# Fitting a helical minibinder to a thioredoxin family protein

A phenylalanine on a loop, flanked by two arginines, is the most distinctive residue of this site on a thioredoxin family protein from Bacillaceae. The binder is a helical miniprotein of 68 residues.

Target sequence: MSIHNIHTTSDLNEFVEKHHVALVYLSKENCSVCHALWPKVEEQLIHYPFISTAYVHLDDAEAVPSQYEVFTVPTILIFVKGREWYRASRFIRMEELQRQFEQLKKA

Starting binder: MSRRLRRKFRRLYNIAANLYREHGVDEEAIDELREAMEFYSEEADDDNLDYFDLFRAFVREAIEKVLQ

Folding the sequences together gives this model.
Amino acid sequence: MSIHNIHTTSDLNEFVEKHHVALVYLSKENCSVCHALWPKVEEQLIHYPFISTAYVHLDDAEAVPSQYEVFTVPTILIFVKGREWYRASRFIRMEELQRQFEQLKKA
Amino acid sequence: MSRRLRRKFRRLYNIAANLYREHGVDEEAIDELREAMEFYSEEADDDNLDYFDLFRAFVREAIEKVLQ
Repeated sequence: MSIHNIHTTSDLNEFVEKHHVALVYLSKENCSVCHALWPKVEEQLIHYPFISTAYVHLDDAEAVPSQYEVFTVPTILIFVKGREWYRASRFIRMEELQRQFEQLKKA
Repeated sequence: MSRRLRRKFRRLYNIAANLYREHGVDEEAIDELREAMEFYSEEADDDNLDYFDLFRAFVREAIEKVLQ
């Protein structure tokens, strides 16, 4: 499993369109919860190699928040065939996220 | 969740809330601290401290905002 580090809105747009199942993790450098949550999400993703994953560095990607209607971090977006399928922000339940990953096996 | 883990959540909350009160931070921000504690402690488990780790990160960020 490889994590795509995204620093521009253009690269994020391309990533979402290119991959069948895309998970997008939105973070900022000064977000302590983002840094604590990420390794827990990454560990779950090991079991779902069909999910293509992007880590977005919002400090570098200023247009992403408005384009994707993201108002807080951490935010997780999941796209299937380029369409938004799921989102969670701020208080993210890892068990709910895992249920989404299981449902995506059928997507 | 054990009584010990519940006390760990409460202790972190109290540290941040007391600091907020000392600096005159309004009740809305203290309510957000309580909301976060309730959220992370609801699913916490002695055998998996992920949610405690997340609450600790939340509290650290909250403290840093006040002390800047």

Nothing here is measured: the structures are modelled, and the effect of each substitution is inferred from how the model scores the interface.

The phenylalanine is the target's Phe91, and binder helix 2 lies against it. Binder helix 3 runs along the target's helical stretch from Ser32 to Lys40 and also reaches its Met94 and Glu95. Every substitution is made in the binder, and each variant is compared with the parent sequence, the best design up to that point.

## The face of helix 3 and the periphery

What happens with Leu54→Met and Arg60→Gln? Leu54 rests on the target's Ala36, Leu37 and Lys40, while Arg60 only grazes target Ser32.

Result: The variant is predicted to weaken binding and is set aside. Met54 keeps only Leu37, Gln60 has no stable partner, and binder Asp50 and Tyr51 lose some packing. Flexible methionine may fill this patch less well than leucine, though the two substitutions cannot be separated.

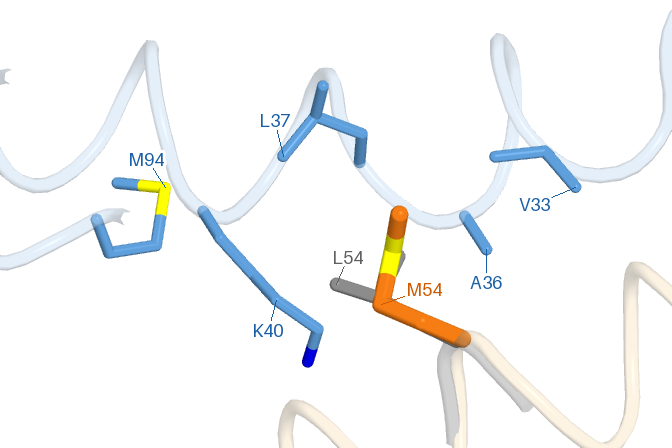
Leu54→Met beside target Ala36, Leu37 and Lys40, with the old side chain gray, the new one orange and the target's residues blue. Each close-up shows one of several predicted models, with close polar atoms joined by dashes; only those that persist from model to model count as bonds in the text.

How about Ala16→Leu with Arg60→Glu? Ala16 sits in helix 1, without a steady contact to the target, and Arg60 again just brushes target Ser32.

Result: This pair is predicted to be helpful and becomes the parent sequence. Neither new residue holds on to the target, so the contacts do not explain the gain. Leucine might stabilize the binder's own fold, or the shift in charge might matter.

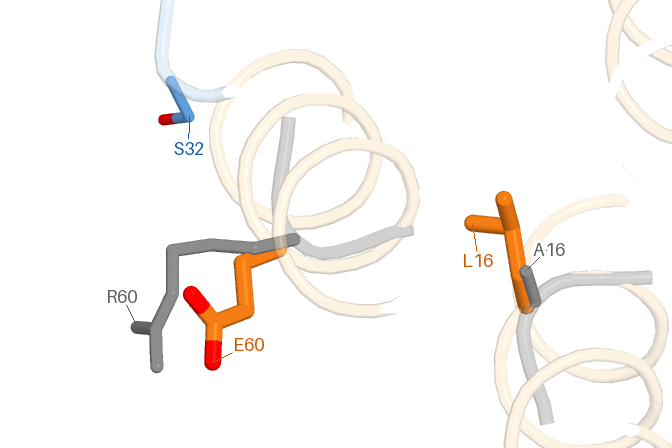
Ala16→Leu and Arg60→Glu, with target Ser32.

What follows from Ile30→Ala and Glu43→Arg, both in helix 2? Ile30 makes no lasting target contact, and Glu43 now lies against the target's Arg93.

Result: The variant is superior by the score, and both substitutions are carried forward. Ala30 stays off the target, while Arg43 puts a positive charge near Arg93, which would ordinarily repel it. The contacts offer no explanation, and neither substitution can claim the credit alone.

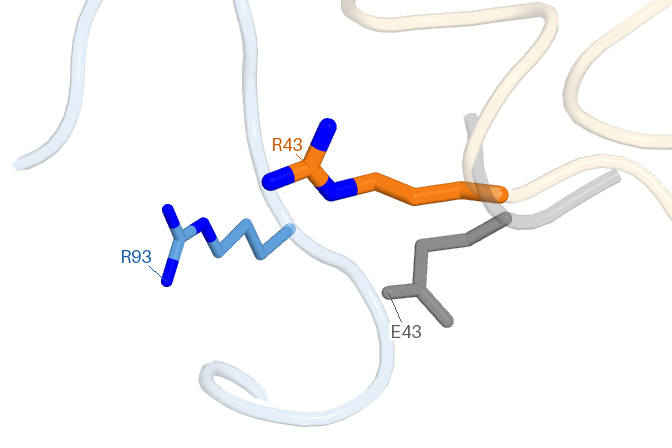
Glu43→Arg next to target Arg93.

Now consider Glu35→Ser with Ala57→Gln. Glu35 forms a salt bridge with target Arg90 and touches Phe91, and Ala57 sits against target Ser32 and Val33. What do a shorter and a longer side chain do here?

Result: Together they are predicted to be harmful, so the parent sequence stays. Ser35 keeps Phe91 but gives up the salt bridge. Gln57 extends to target Ala36, while binder Glu61 comes away from target Cys31. Glutamine may crowd a spot where the two helices lie close.

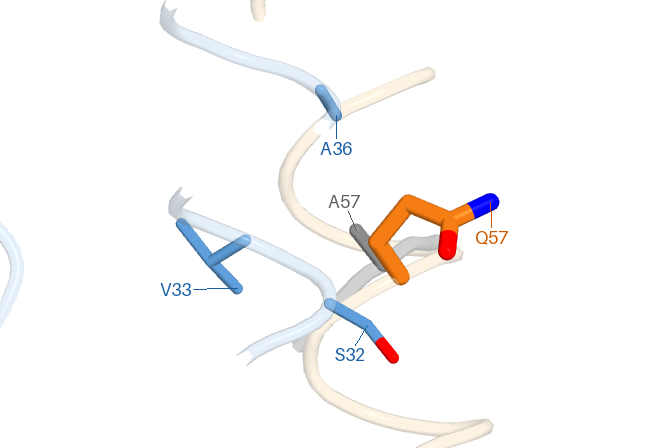
Ala57→Gln with target Ser32, Val33 and Ala36.

What of Glu32→Lys and Leu54→Ile? Glu32 skims the target's Arg90 and Phe91, and Leu54 covers its Ala36, Leu37 and Lys40.

Result: Binding is predicted to weaken, and the variant is dropped. Lys32 finds no steady partner, Ile54 no longer reaches Lys40, and binder Ala57 loses target Val33. Both replacements for Leu54 give up Lys40, which suggests that leucine's shape suits the patch, although each comes with a second substitution.

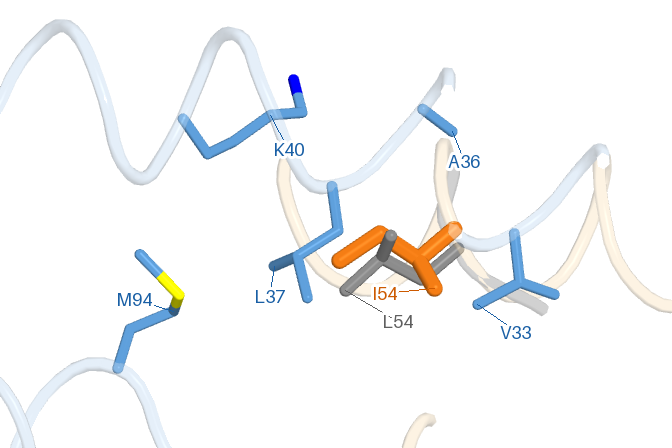
Leu54→Ile with target Ala36, Leu37 and Lys40.

## Around the Phe91 loop

What do Phe39→Gly and Asp50→Glu do together? Phe39 spans the target's Phe91, Ile92 and Arg93. Asp50, in helix 3, lies against target Lys40 and forms a salt bridge with it.

Result: The variant is far inferior by the score and is discarded. The binder shifts on the target: Gly39 hardly reaches Phe91, and binder Glu35 and Ala36 leave that ring. Glu50 abandons Lys40 and hydrogen-bonds to the backbone of target Met94 and Glu95, near the latter's negative charge. Losing a nonpolar side chain and a charge pair at once probably unseats the binder.

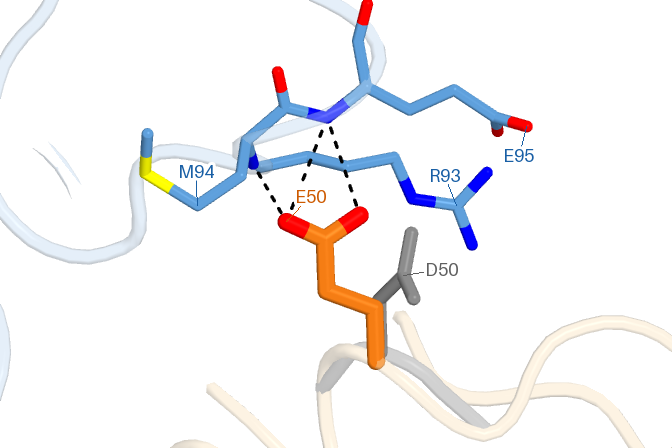
Asp50→Glu with target Arg93, Met94 and Glu95, the old binder laid onto the new pose.

What if the only change is Phe39→Tyr, adding a hydroxyl to the ring that lies across target Phe91, Ile92 and Arg93?

Result: It is predicted to be very harmful and is not kept. Tyr39 still touches Phe91 and hydrogen-bonds to its backbone, but loses Ile92 and Arg93. Accommodating the polar tip apparently draws the ring off the rest of the loop, at a cost the new bond does not repay.

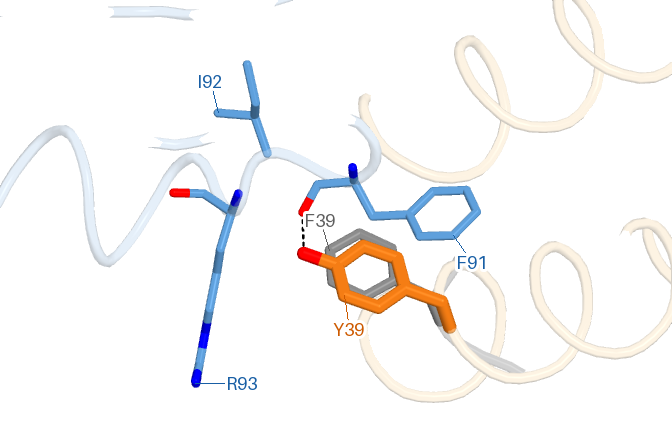
Phe39→Tyr with target Phe91, Ile92 and Arg93.

Suppose the hydroxyl moves between neighbors, with Phe39→Tyr and Tyr40→Phe. Both original rings touch target Phe91, and Phe39 also meets Ile92 and Arg93. How does the exchange fare?

Result: It is predicted to weaken binding greatly, leaving the parent sequence in place. The model cannot position this binder with confidence, so there are no new contacts to interpret. Tyr39 is already costly alone, and Phe40 does not rescue it.

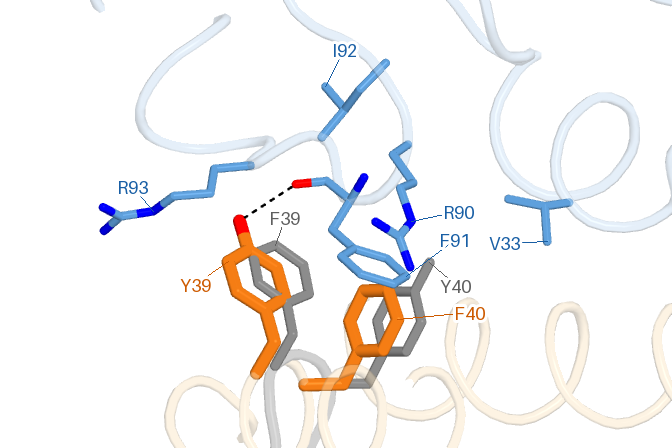
Phe39→Tyr and Tyr40→Phe with target Phe91, Ile92 and Arg93.

Glu35 pairs with the target's Arg90 and leans on its Phe91. What does Glu35→Leu do?

Result: The substitution is predicted to be harmless, but brings no gain and is not adopted. Leu35 retains Phe91 without the salt bridge. That charge pair therefore seems dispensable, at least when a nonpolar side chain takes over the packing.

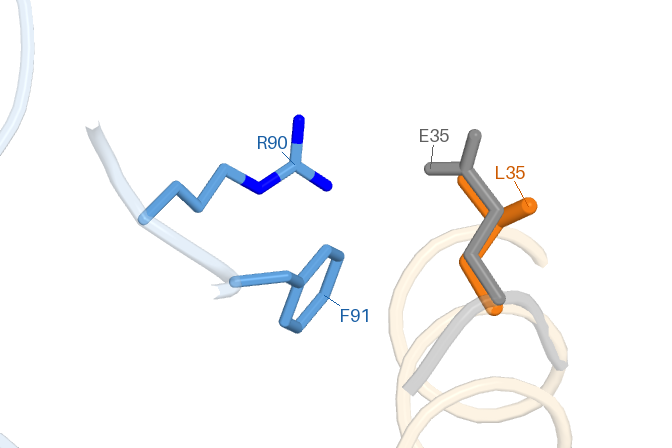
Glu35→Leu with target Arg90 and Phe91.

Does the same side chain suit position 40? Tyr40→Leu replaces a ring that rests on target Phe91.

Result: By the score this variant is far inferior, and it is rejected. No reliable binding position emerges. Leucine may lack the reach or flat surface that tyrosine offers Phe91, or tyrosine may help hold the binder's own helices in place.

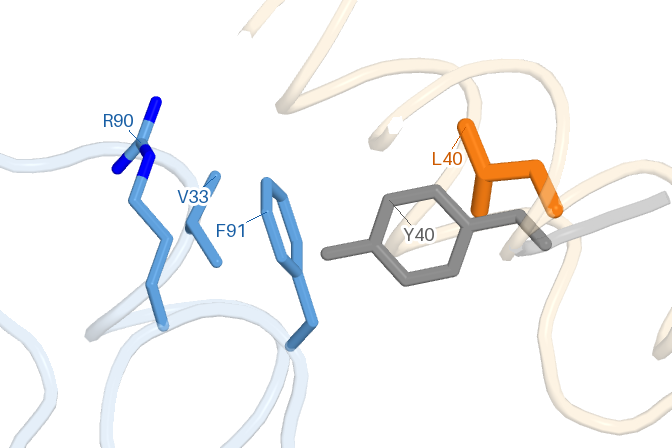
Tyr40→Leu with target Val33, Arg90 and Phe91.

What about Phe39→Val with Tyr51→Arg? Phe39 covers target Phe91, Ile92 and Arg93. Tyr51 packs against target Met94 and Glu95, hydrogen-bonding to the backbone of the first and also to the second.

Result: The pair is predicted to do great harm and is set aside. Val39 keeps Phe91 and Arg93, and Arg51 forms a salt bridge with Glu95 but has no hold on Met94. A flexible charged chain is plausibly a poor exchange for a ring that both packs and hydrogen-bonds, though this variant alone cannot apportion the loss.

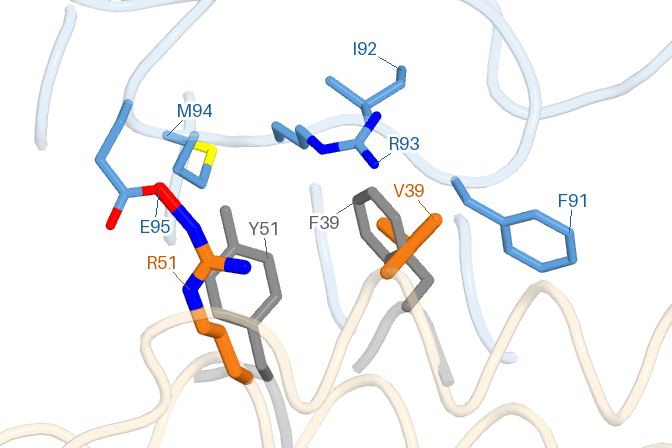
Phe39→Val and Tyr51→Arg with target Phe91, Arg93, Met94 and Glu95.

## Charged positions along the rim

What happens when Glu28→Tyr accompanies the reversal Arg43→Glu? Glu28 has no regular target partner, and Arg43 sits near the like charge of target Arg93.

Result: The variant is inferior by the score, so Arg43 stays. Tyr28 makes no steady contact, and Glu43 lies against Arg93 but also near the target's negative Glu95. That repulsion may be why both comparisons at position 43 favor the design with arginine, although neither isolates it.

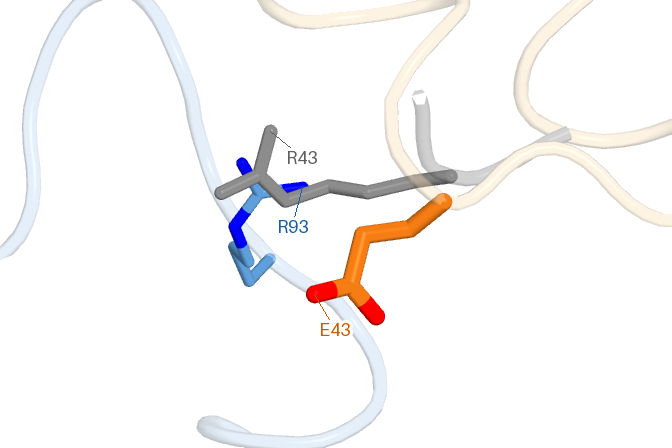
Arg43→Glu beside target Arg93.

How do Asp50→Tyr and Glu64→His fare? Asp50 holds target Lys40 through packing and a salt bridge, while Glu64 makes only glancing contact with target Ser32.

Result: Predicted binding is much weaker, and neither substitution is kept. Tyr50 touches Lys40 without pairing with its charge, and His64 has no steady contact. Binder Tyr51 also loses its packing on target Met94 and Glu95, and Phe39 loses Ile92. Both variants that replace Asp50 lose the salt bridge, hinting that a short acid fits best here.

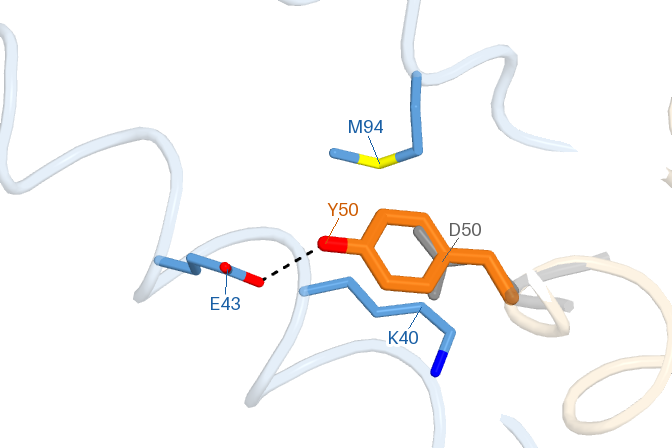
Asp50→Tyr with the target's Lys40, Glu43 and Met94.

Next come Glu32→Asp and Glu61→Leu. Glu32 brushes target Arg90 and Phe91. Glu61 lies against target Cys31 and Ser32 and hydrogen-bonds to the Ser32 backbone. What is the effect?

Result: The combination is predicted to be very harmful and is dropped. Asp32 gains a salt bridge with Arg90, and Leu61 moves to target His35 and Ala36. Helix 3 changes partners, with Ala57 leaving target Ser32 and Val33 and Leu54 leaving Ala36. Leucine's new packing may be too little to make up for what is lost, though Asp32 could also contribute.

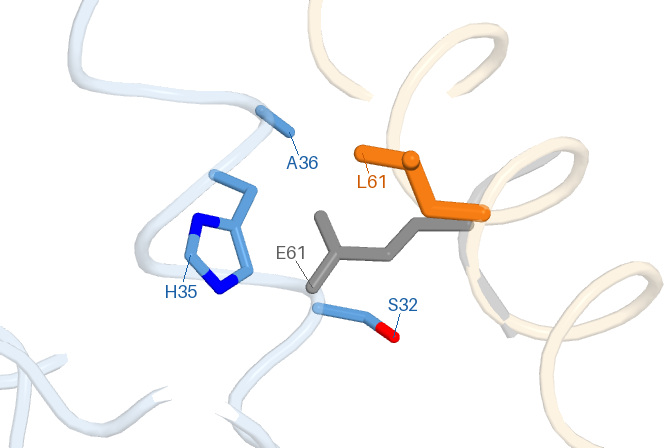
Glu61→Leu with target Ser32, His35 and Ala36, the old binder laid onto the new pose.

What does Glu61→Phe do alone, in place of glutamate's packing on target Cys31 and Ser32 and its backbone hydrogen bond?

Result: This variant is far inferior by the score and goes no further. Its placement on the target is too uncertain to read contacts from. Phenylalanine cannot make the hydrogen bond and presumably finds no fit that compensates.

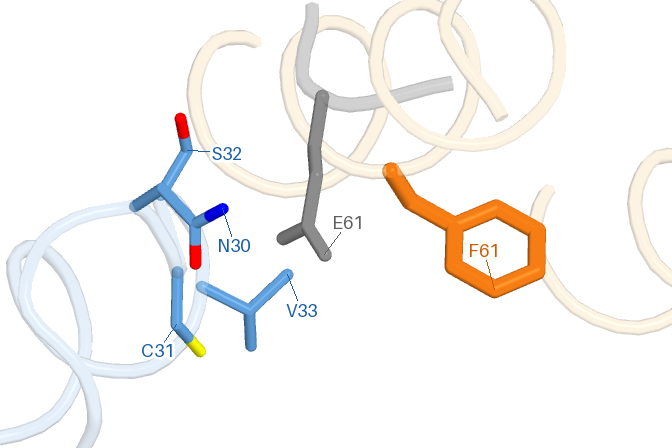
Glu61→Phe near target Cys31, Ser32 and Val33, the variant laid onto the earlier design's pose.

## The Phe91 loop and the Ser32 edge

Can bulk be redistributed along helix 2 with Ala36→Phe and Phe39→Val? Ala36 touches target Phe91, and Phe39 spans Phe91, Ile92 and Arg93.

Result: The pair is predicted to weaken binding sharply and is discarded. Phe36 meets Phe91, and Val39 meets Phe91 and Arg93. Further off, binder Tyr51 loses both its packing and its hydrogen bond with target Met94. A ring in alanine's place may push the binder out of its close fit.

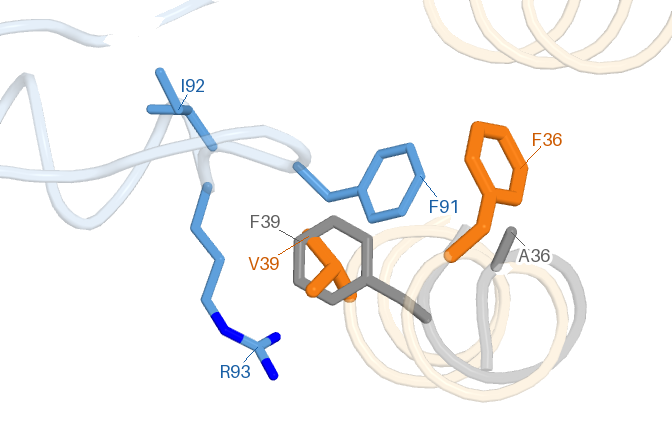
Ala36→Phe and Phe39→Val with target Phe91, Ile92 and Arg93.

What does Glu60→Asn do at a helix 3 position with no steady target contact?

Result: Predicted binding is essentially unchanged, and the parent sequence keeps Glu60. Asn60 also stays clear of the target. The earlier gain from Ala16→Leu with Arg60→Glu thus seems not to require a negative charge here.

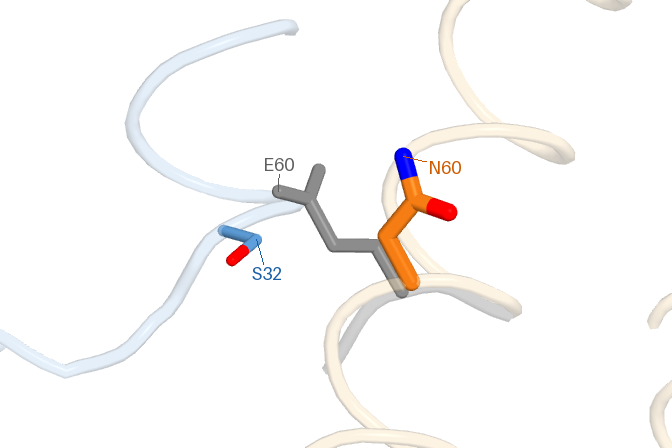
Glu60→Asn with target Ser32.

And Phe39→Val by itself, removing the ring that lies on target Phe91, Ile92 and Arg93?

Result: It is predicted to be harmless, roughly matching the parent sequence, which is retained. Val39 loses Ile92 but keeps Phe91 and Arg93, while binder Glu42 gains a salt bridge with Arg93. Position 39 apparently needs a nonpolar group reaching both residues, as glycine and tyrosine do not, but it need not be aromatic. This also points to Tyr51→Arg and Ala36→Phe as the main liabilities in the two pairs containing Val39.

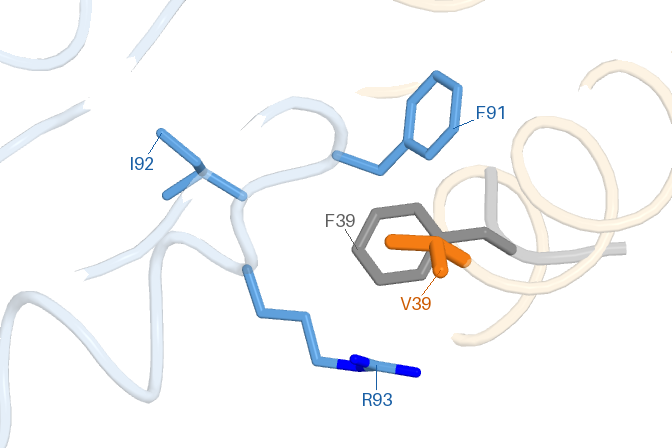
Phe39→Val with target Phe91, Ile92 and Arg93.

What happens with Glu61→Trp, where glutamate touches target Cys31 and Ser32 and hydrogen-bonds to the Ser32 backbone?

Result: The substitution is predicted to strengthen binding, and the variant becomes the parent sequence. Trp61 gives up the hydrogen bond but lies across Ser32 and target His35. Nearby, binder Phe58 gains Ser32, and Ala57 takes over target Ala36 from Leu54. The broad indole ring may cover enough surface to repay the lost bond, where leucine and phenylalanine seem not to.

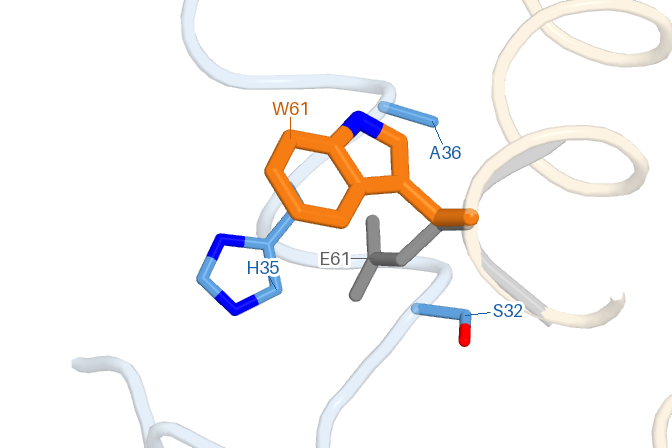
Glu61→Trp with target Ser32, His35 and Ala36, the old binder laid onto the new pose.

## The whole interface

The best design overall carries Ala16→Leu, Ile30→Ala, Glu43→Arg, Arg60→Glu and Glu61→Trp. It is far superior to the starting binder by the score, and its interface is predicted with confidence.

Final binder: MSRRLRRKFRRLYNILANLYREHGVDEEAADELREAMEFYSERADDDNLDYFDLFRAFVEWAIEKVLQ

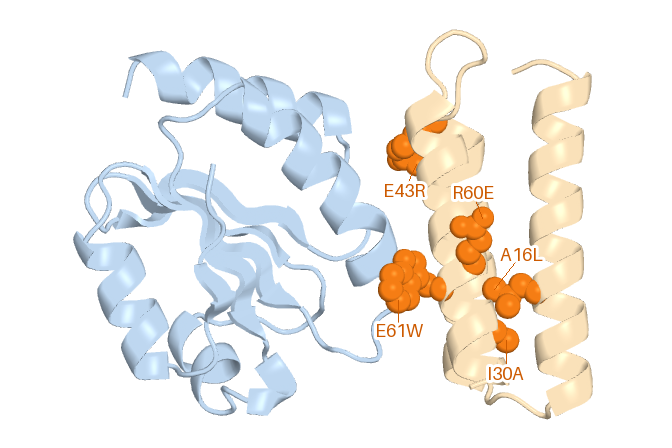
The final complex, with the target pale blue, the binder pale orange and the side chains that differ from the start as orange spheres.

What does this target want from a binder? Around its Phe91, the predictions favor a small residue at binder position 36, phenylalanine or valine at 39, and tyrosine at 40. Binder position 35 accepts glutamate or leucine. At the target's Met94 and Glu95, they favor Tyr51, which supplies both packing and hydrogen bonds.

Along the target's helical stretch, the favored design has Asp50 and Asp53 pairing with Lys40, Leu54 against Leu37, a small Ala57, Phe58 on Ser32 and Val33, and Trp61 on Ser32 and His35. Of these, only Trp61 is supported by a gain from a single substitution. Asp53 and Phe58 are never varied, and the evidence for the rest, as for Arg43, comes from pairs.

The predictions argue against tyrosine at 39, leucine at 40 and phenylalanine at 61, and, less directly, against glycine at 39, arginine at 51 and added bulk at 36 or 57. They do not favor trading well-fitted packing for a new hydrogen bond or salt bridge.